Nanobody variants against an AlpA family phage regulatory protein

The target is an AlpA family phage regulatory protein from Enterobacterales, possibly a single domain of it: MNNNISETYGLLPKTGFVRQRTLMPCLPFSHATLWRRVSAGTFPKPVKISAKITAWRAEDIRDWMNEQNSFYLN

The starting nanobody, numbered sequentially rather than by an antibody scheme, is: QVQLVETGGGLVQAGGSLRLSCATSGFISWNDIAGWYRQAPGKERELVASITGSRRTNYADSVKGRFTISRDNAKNTISLEMNSLKPDDTAVYYCNIRDKHDPSYNNWGQGTQVTVSS

Folding the sequences together gives this model.
Amino acid sequence: MNNNISETYGLLPKTGFVRQRTLMPCLPFSHATLWRRVSAGTFPKPVKISAKITAWRAEDIRDWMNEQNSFYLN
Amino acid sequence: QVQLVETGGGLVQAGGSLRLSCATSGFISWNDIAGWYRQAPGKERELVASITGSRRTNYADSVKGRFTISRDNAKNTISLEMNSLKPDDTAVYYCNIRDKHDPSYNNWGQGTQVTVSS
Repeated sequence: MNNNISETYGLLPKTGFVRQRTLMPCLPFSHATLWRRVSAGTFPKPVKISAKITAWRAEDIRDWMNEQNSFYLN
Repeated sequence: QVQLVETGGGLVQAGGSLRLSCATSGFISWNDIAGWYRQAPGKERELVASITGSRRTNYADSVKGRFTISRDNAKNTISLEMNSLKPDDTAVYYCNIRDKHDPSYNNWGQGTQVTVSS
């Protein structure tokens, strides 16, 4: 169990990159739905930071959230 | 590389309408910006309209209110509805898909001629 979940649980940084573990508490759907939406072009695709590191740009996630405005409000 | 094929160009009289369609050979991601550009003889290629994965649109001032861009991810299609056409709209129209973060990912179609006569 990740003891740092409470630091990032439900919070998305304003800038930078987030991996799936940090991202999922901010989303209203499962990880399976996340990847289906990425594949369908309806959710931001991650970027490959290095050969072993894949993450989402926080700004992209926030842009997506703003367009879902009626569902997720800050 | 994604192939882009434009259709719907042709000759039309001023005041008329055309609908351009761009079929893509591959998946259009949310991160992609889709657009239509045009190039008249002796002029630089210019943006006509763009649409993001979130369907946020941008239009050149010269076409606002007359042209409408849309994208259909299920059909891998980008469309441009052109109404109230003017002779100044005469150009080769190009479909474009690019990544909003990677400037080297930039795909162009071969273009389709639109000619507006008086």

All structures and binding outcomes described here are computed, and none has been measured.

The first variant, S54A in the binder's CDR2, is computed to be neutral. Ser54 rests against Glu67 on a target helix, and alanine only grazes that residue, so the serine hydroxyl seems to contribute little. The starting design remains the parent, the best design so far and the one on which edits are made.

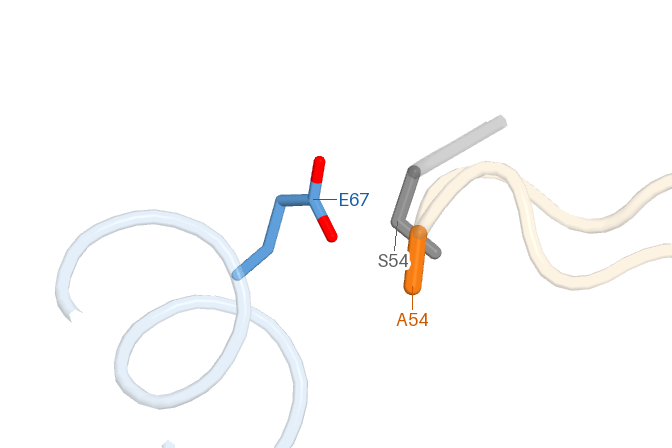
S54A beside target Glu67, with the old side chain in gray, the new one in orange and target residues in blue. Each close-up shows one of several predicted models, with close polar atoms joined by dashes; some don't hold up in repeat predictions, and the text doesn't count them.

F27V, in CDR1, leaves predicted stability about where it was. Valine covers target Ser39 and Ala40 as phenylalanine does, suggesting that this small patch has no need of a ring. Binder Trp30 loses its packing on target Asp60, and framework Asn73 its hydrogen bond to the target's Gly41 backbone, at no evident cost. The edit is not kept.

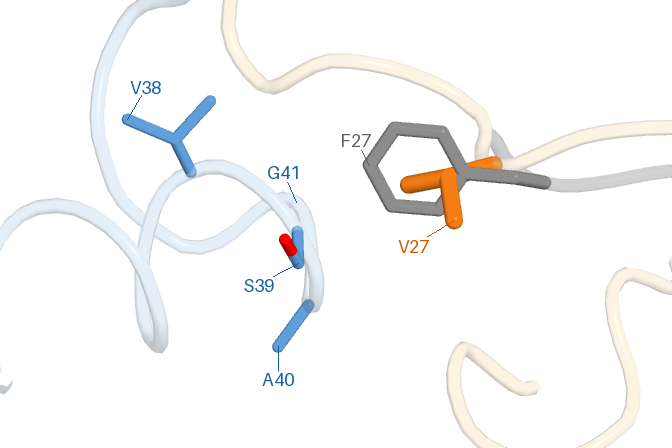
F27V with target Val38, Ser39, Ala40 and Gly41.

D32Y, also in CDR1, is predicted to make no real difference. Asp32 hardly reaches Lys45 in a target loop, whereas the longer tyrosine hydrogen-bonds to it. Binder Asn31 meanwhile loses its hydrogen bond to target Asp60, which may offset the gain. The parent stays.

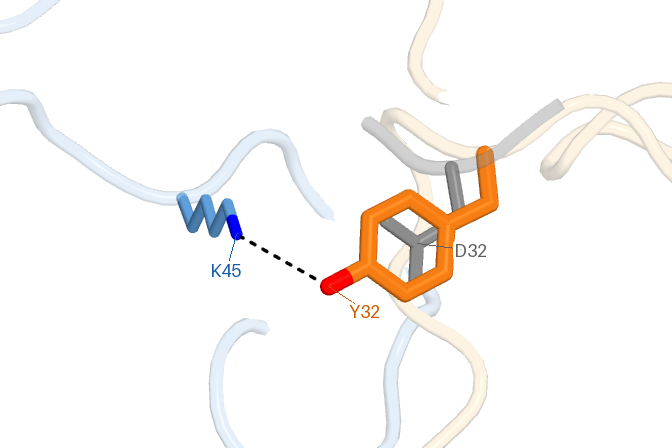
D32Y with target Lys45.

W30L with S54R is predicted to destabilize the complex. The variant cannot be placed reliably, so only the parent's contacts offer clues. Binder Trp30 lies across target Thr42, Phe43, Pro44, Asp60, Asp63 and Trp64, and makes a backbone-to-backbone hydrogen bond with target Gly41. Leucine probably cannot cover so broad a surface, but the bulky arginine at binder position 54 could also be responsible.

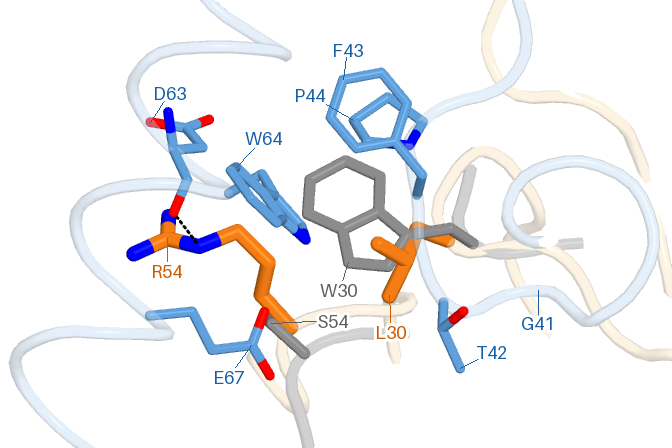
W30L and S54R with target Gly41 through Pro44, Asp63, Trp64 and Glu67.

For F27S, the computed outcome is essentially unchanged. Serine only brushes target Ser39, and binder Trp30 leaves target Asp60, while binder Asn73 gains a hydrogen bond to the target's Ala40 backbone. Since phenylalanine, valine and serine fare alike, position 27 appears to bear little load. The parent is retained.

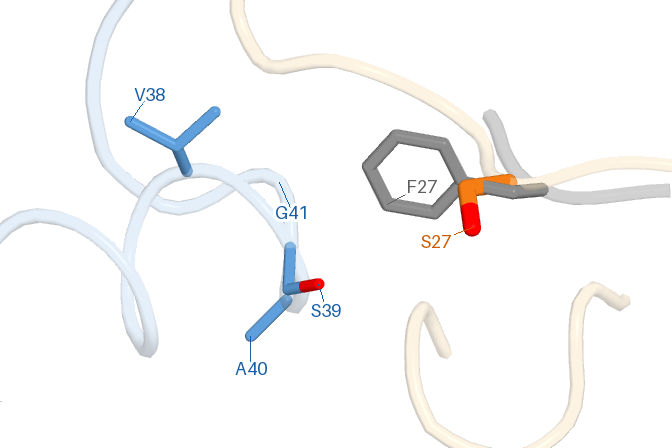
F27S with target Val38, Ser39, Ala40 and Gly41.

S29P together with W30E is computed to be unfavorable, and yields no dependable binding geometry. In the parent, Ser29 leans on target Lys45, and proline could constrain CDR1 there. Glutamate replaces the large Trp30 ring with a negative charge near target Asp60 and Asp63. Either edit could account for the loss.

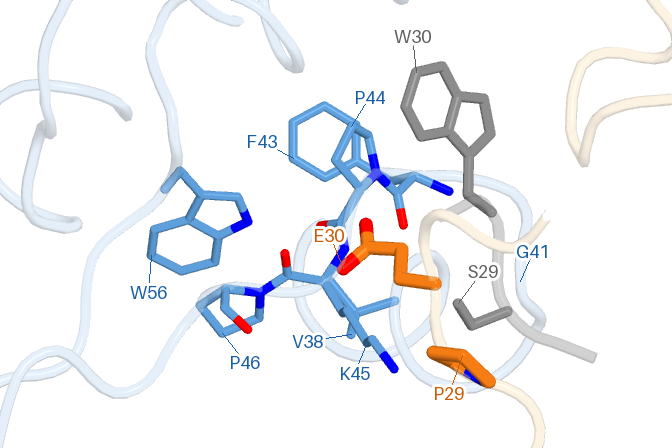
S29P and W30E laid onto the parent's pose, with target Val38, Gly41, Phe43, Pro44, Lys45, Pro46 and Trp56.

The CDR2 combination S54A, R55F and R56Q is predicted to be neutral. Ala54 sits against target Glu67, and neither arginine nor phenylalanine at 55 holds a lasting contact. Gln56 gives up the salt bridge from Arg56 to Glu67, while binder Asn73 gains a bond to the target's Ala40 backbone. That salt bridge looks dispensable, but the variant is not adopted.

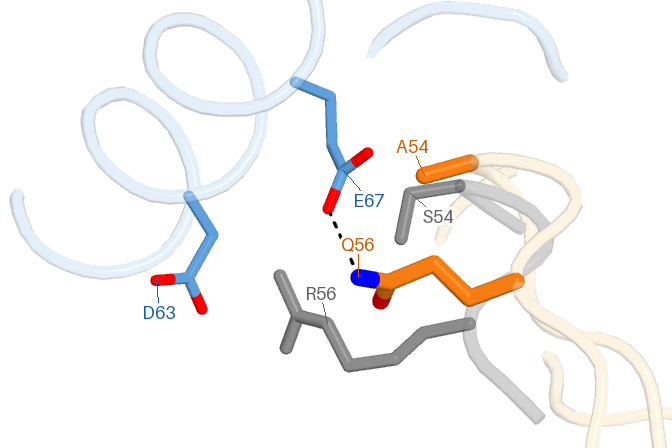
S54A and R56Q with target Asp63 and Glu67.

Combining D32H, S54Y and D99E is predicted to destabilize the complex, with no trustworthy pose to inspect. Asp99, in the parent's CDR3, forms a salt bridge with target Lys45, and glutamate keeps the charge but changes its reach. Histidine alters another neighbor of that lysine, and Tyr54 adds bulk near target Glu67. The three effects cannot be separated.

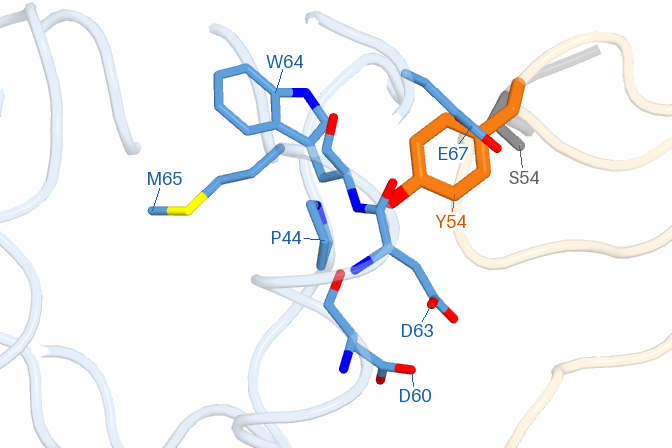
S54Y laid onto the parent's pose, with target Pro44, Asp60, Asp63, Trp64, Met65 and Glu67.

S54V with H101N is computed to be unfavorable, and its placement is uncertain. The parent's His101, in CDR3, packs against target Arg57 and Asp60 and hydrogen-bonds to the latter. Asparagine can donate a hydrogen bond but lacks the ring, which may matter, although the branched Val54 may equally be at fault.

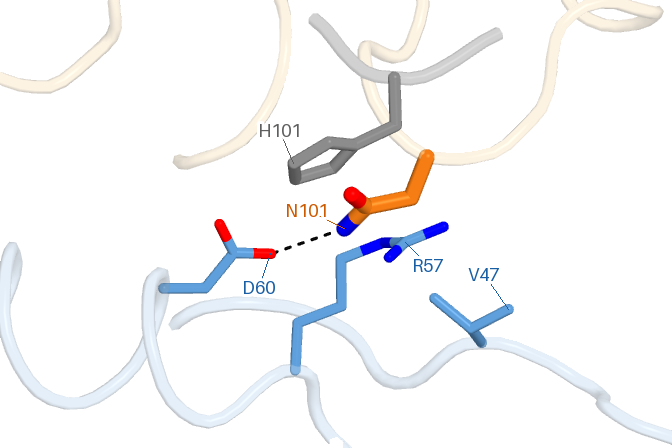
H101N with target Val47, Arg57 and Asp60.

The single CDR1 edit N31D is predicted to destabilize the complex, leaving no well-defined pose. Binder Asn31 packs on target Lys45 and hydrogen-bonds both to that residue's backbone and to target Asp60. Aspartate has nearly the same shape, but its side chain cannot donate a hydrogen bond and would bring a negative charge close to Asp60. Chemistry rather than size is the likely problem.

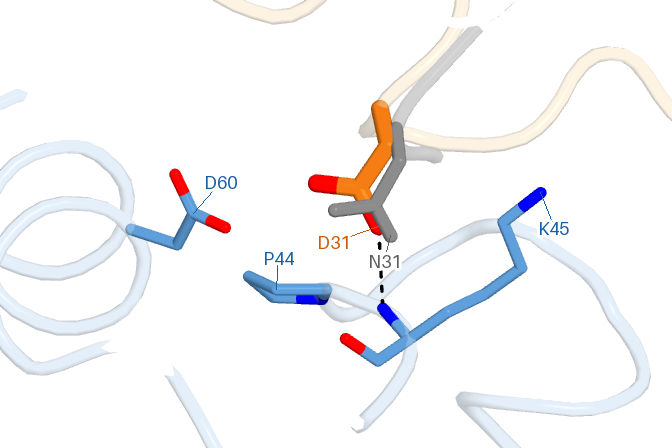
N31D with target Pro44, Lys45 and Asp60.

I28V is computed to be unfavorable, again without a reliable pose. Binder Ile28 makes only glancing contact with target Gly41, so the contacts do not explain this. It may help hold CDR1 in shape.

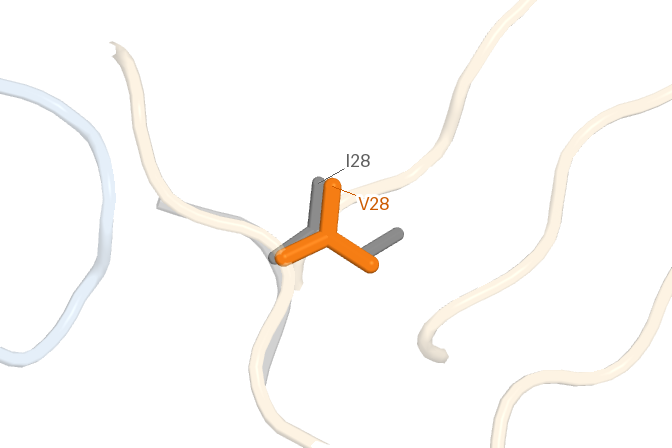
I28V, with no target residue near enough to be drawn.

Pairing N31Y with S54H is predicted to destabilize the complex, and the binder's position is unresolved. A tyrosine is unlikely to reproduce the compact link that Asn31 makes between target Lys45 and Asp60, though histidine near target Glu67 confounds the reading. Every residue larger than serine tried at binder position 54 has appeared in a losing variant, but never as the only edit.

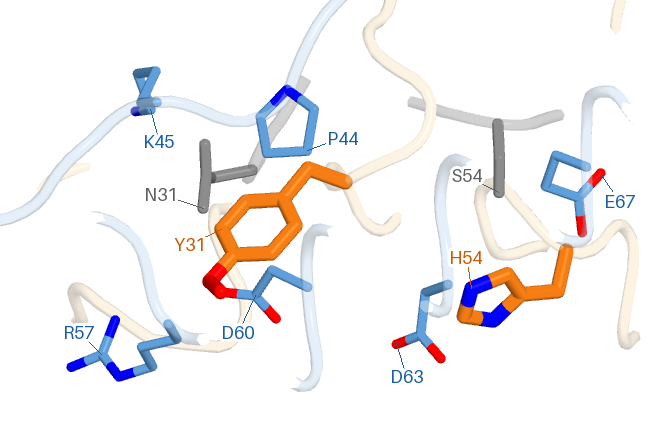
N31Y and S54H with target Pro44, Lys45, Arg57, Asp60, Asp63 and Glu67.

F27V with D32Y is predicted to stabilize the complex, and this variant becomes the parent. Val27 packs on target Ala40 alone, and Tyr32 hydrogen-bonds to target Lys45. Each edit was neutral by itself, so the benefit appears to need both. Here the tyrosine's bond comes without the loss of the bond from binder Asn31 to target Asp60, which may be part of the reason.

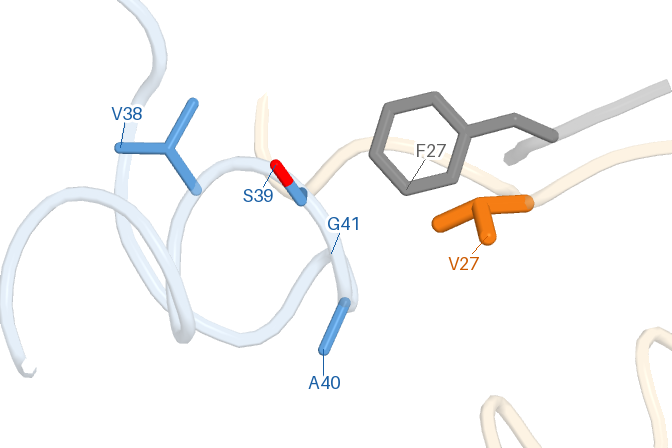
F27V with target Val38, Ser39, Ala40 and Gly41.

Adding S54A, R56Q and Y105D is computed to be favorable, and all three are carried forward. The contacts do not show why. Position 54 skims target Asp63 and Glu67 before and after, position 56 loses a faint touch on Asp63, and neither tyrosine nor aspartate at CDR3 position 105 engages the target consistently. No one edit can take the credit.

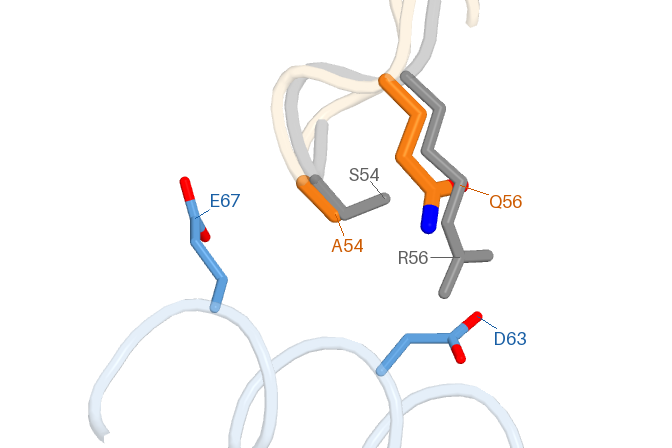
S54A and R56Q with target Asp63 and Glu67.

T52Y, in CDR2, is predicted to stabilize the complex by a large margin and gives the new parent. Thr52 has no persistent contact, while tyrosine packs against Asp63 on the target helix and hydrogen-bonds to it. Its length and hydroxyl suit a carboxylate that threonine apparently cannot reach.

The surrounding interface shifts too. Binder Trp30 trades packing on target Asp60 for packing and a hydrogen bond with target Glu67. Packing on target Lys45 passes from binder Asn31 to Ser29, and binder Lys100 loses its salt bridge to Asp60. The gain belongs to this one edit, but may reflect a better seating of the whole binder as well as the new bond.

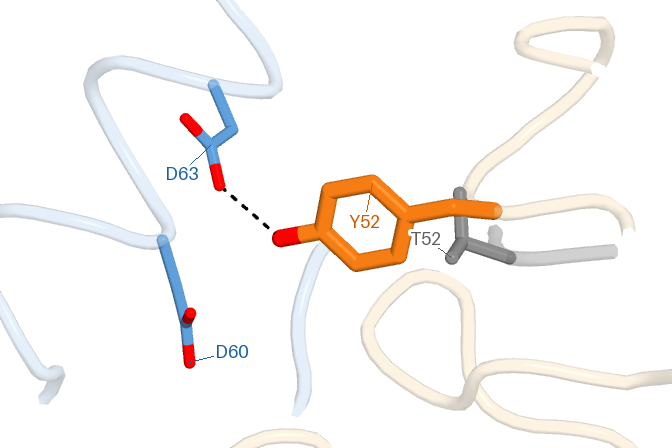
T52Y with target Asp60 and Asp63.

W30Y, Y52T and Q56K together are computed to be strongly unfavorable. Tyr30 keeps most of the tryptophan's contacts but not target Asp63, which Thr52 also abandons. Gln56 packs on and hydrogen-bonds to target Glu67 in this parent, yet lysine makes no stable contact despite its complementary charge.

Elsewhere, binder Asn31, Tyr32 and Ala54 lose hydrogen bonds to target Asp60, Lys45 and Glu67, respectively, and binder Asp99 comes close to the like-charged Asp60. New packing by binder Ala54 on Glu67 and His101 on target Glu59 does not compensate. Removing Tyr52 probably explains much of the drop, though the other edits may add to it.

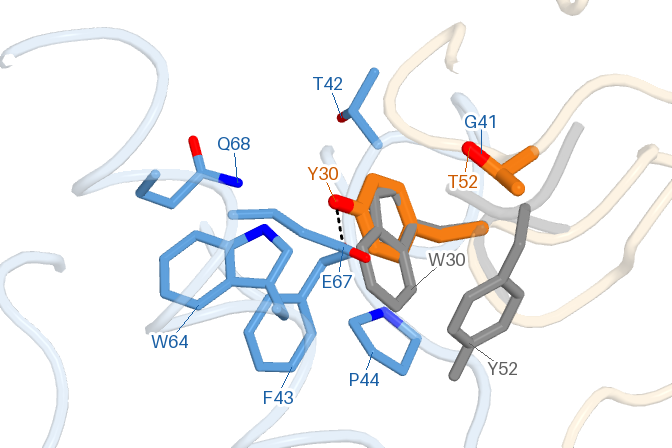
W30Y and Y52T with target Gly41 through Pro44, Trp64, Glu67 and Gln68.

Reverting two positions with Y52T and A54S is predicted to destabilize the complex greatly. Thr52 loses target Asp63, and Ser54 merely packs on target Glu67 where Ala54 made a backbone hydrogen bond. Binder Ser29 leaves target Lys45, Trp30 moves from Glu67 back to target Gly41 and Asp60, and Lys100 regains its salt bridge to Asp60. This largely undoes the shift seen with T52Y, pointing to the tyrosine as the main cause.

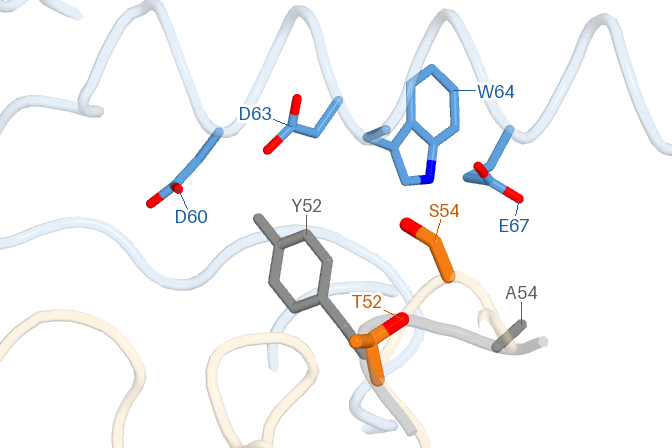
Y52T and A54S with target Asp60, Asp63, Trp64 and Glu67.

R55K is computed to leave stability about the same. In the parent, Arg55 packs on target Glu67 and Phe71, hydrogen-bonds to Glu67 through its own backbone, and also bonds to the Glu67 backbone. Lysine keeps the first of those bonds and the packing on Glu67, suggesting that the other contacts are secondary. Arg55 stays.

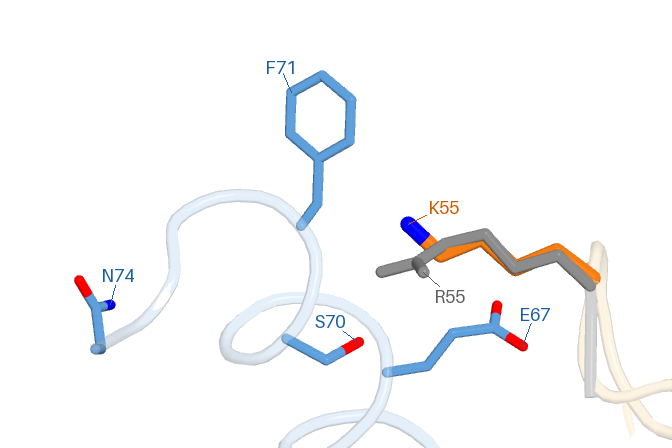
R55K with target Glu67, Ser70, Phe71 and Asn74.

The variant S29G, Y52D and R55F is predicted to destabilize the complex severely, and no credible pose emerges. Asp52 replaces the tyrosine with a short acid that would be expected to repel target Asp63. Gly29 removes the side chain resting on target Lys45, and Phe55 removes a positive charge beside target Glu67. Position 52 is the leading suspect, but is not isolated here.

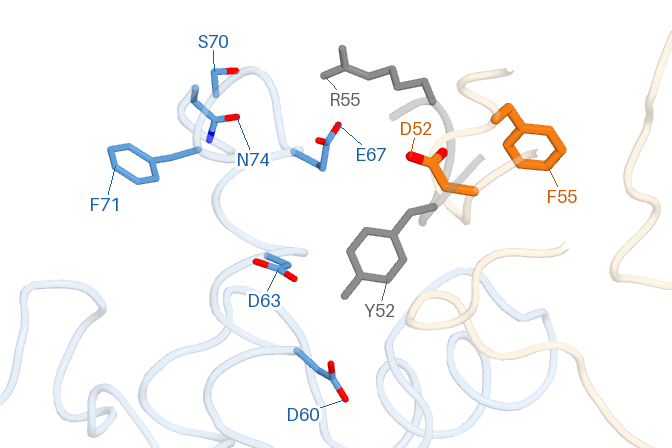
Y52D and R55F with target Asp60, Asp63, Glu67, Ser70, Phe71 and Asn74.

The best design overall carries F27V, D32Y, T52Y, S54A, R56Q and Y105D. It is predicted to form a far more stable complex than the starting nanobody, with a confidently modelled interface.

Its sequence is: QVQLVETGGGLVQAGGSLRLSCATSGVISWNYIAGWYRQAPGKERELVASIYGARQTNYADSVKGRFTISRDNAKNTISLEMNSLKPDDTAVYYCNIRDKHDPSDNNWGQGTQVTVSS

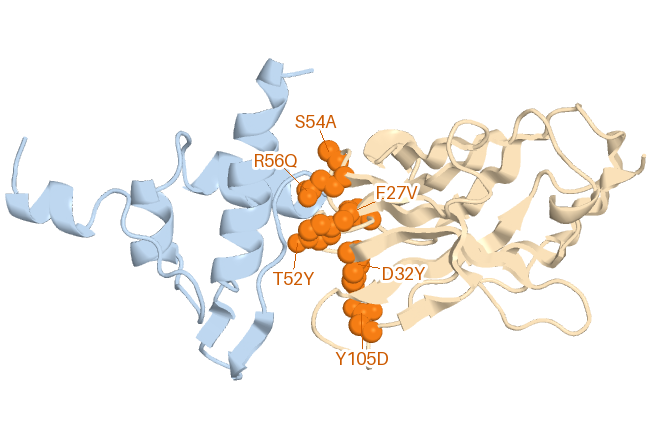
The whole final complex, with the target in pale blue, the binder in pale orange and side chains that differ from the start as orange spheres.

The predictions favor a binder that spans the target's loop from Gly41 to Lys45 and the acidic helix face of Asp60, Asp63 and Glu67. The best-supported choices are tyrosine at binder position 52, bonding to Asp63, and a neutral asparagine at 31, linking the Lys45 backbone to Asp60. They also favor a large aromatic at 30, where tryptophan covers target Thr42, Phe43, Pro44 and Trp64, although it was never replaced on its own.

Around this core, target Lys45 takes a hydrogen bond from binder Tyr32 and, in the best design, a salt bridge from binder Asp105. Binder Lys100 pairs with target Asp63, His101 bonds to target Asp60, and positions 54 to 56 hold target Glu67, partly through their backbone. Position 27 tolerates smaller side chains, and 55 accepts arginine or lysine.

The predictions argue against an acid at binder position 31, shortening Ile28 and giving up Tyr52. With less certainty, because the edits came in combination, they also discourage acids at 30 or 52, bulk at 54 and replacing His101. Although the helix is acidic, they show no clear benefit from a positive charge at 56, and favor well-placed neutral hydrogen-bond donors along this face.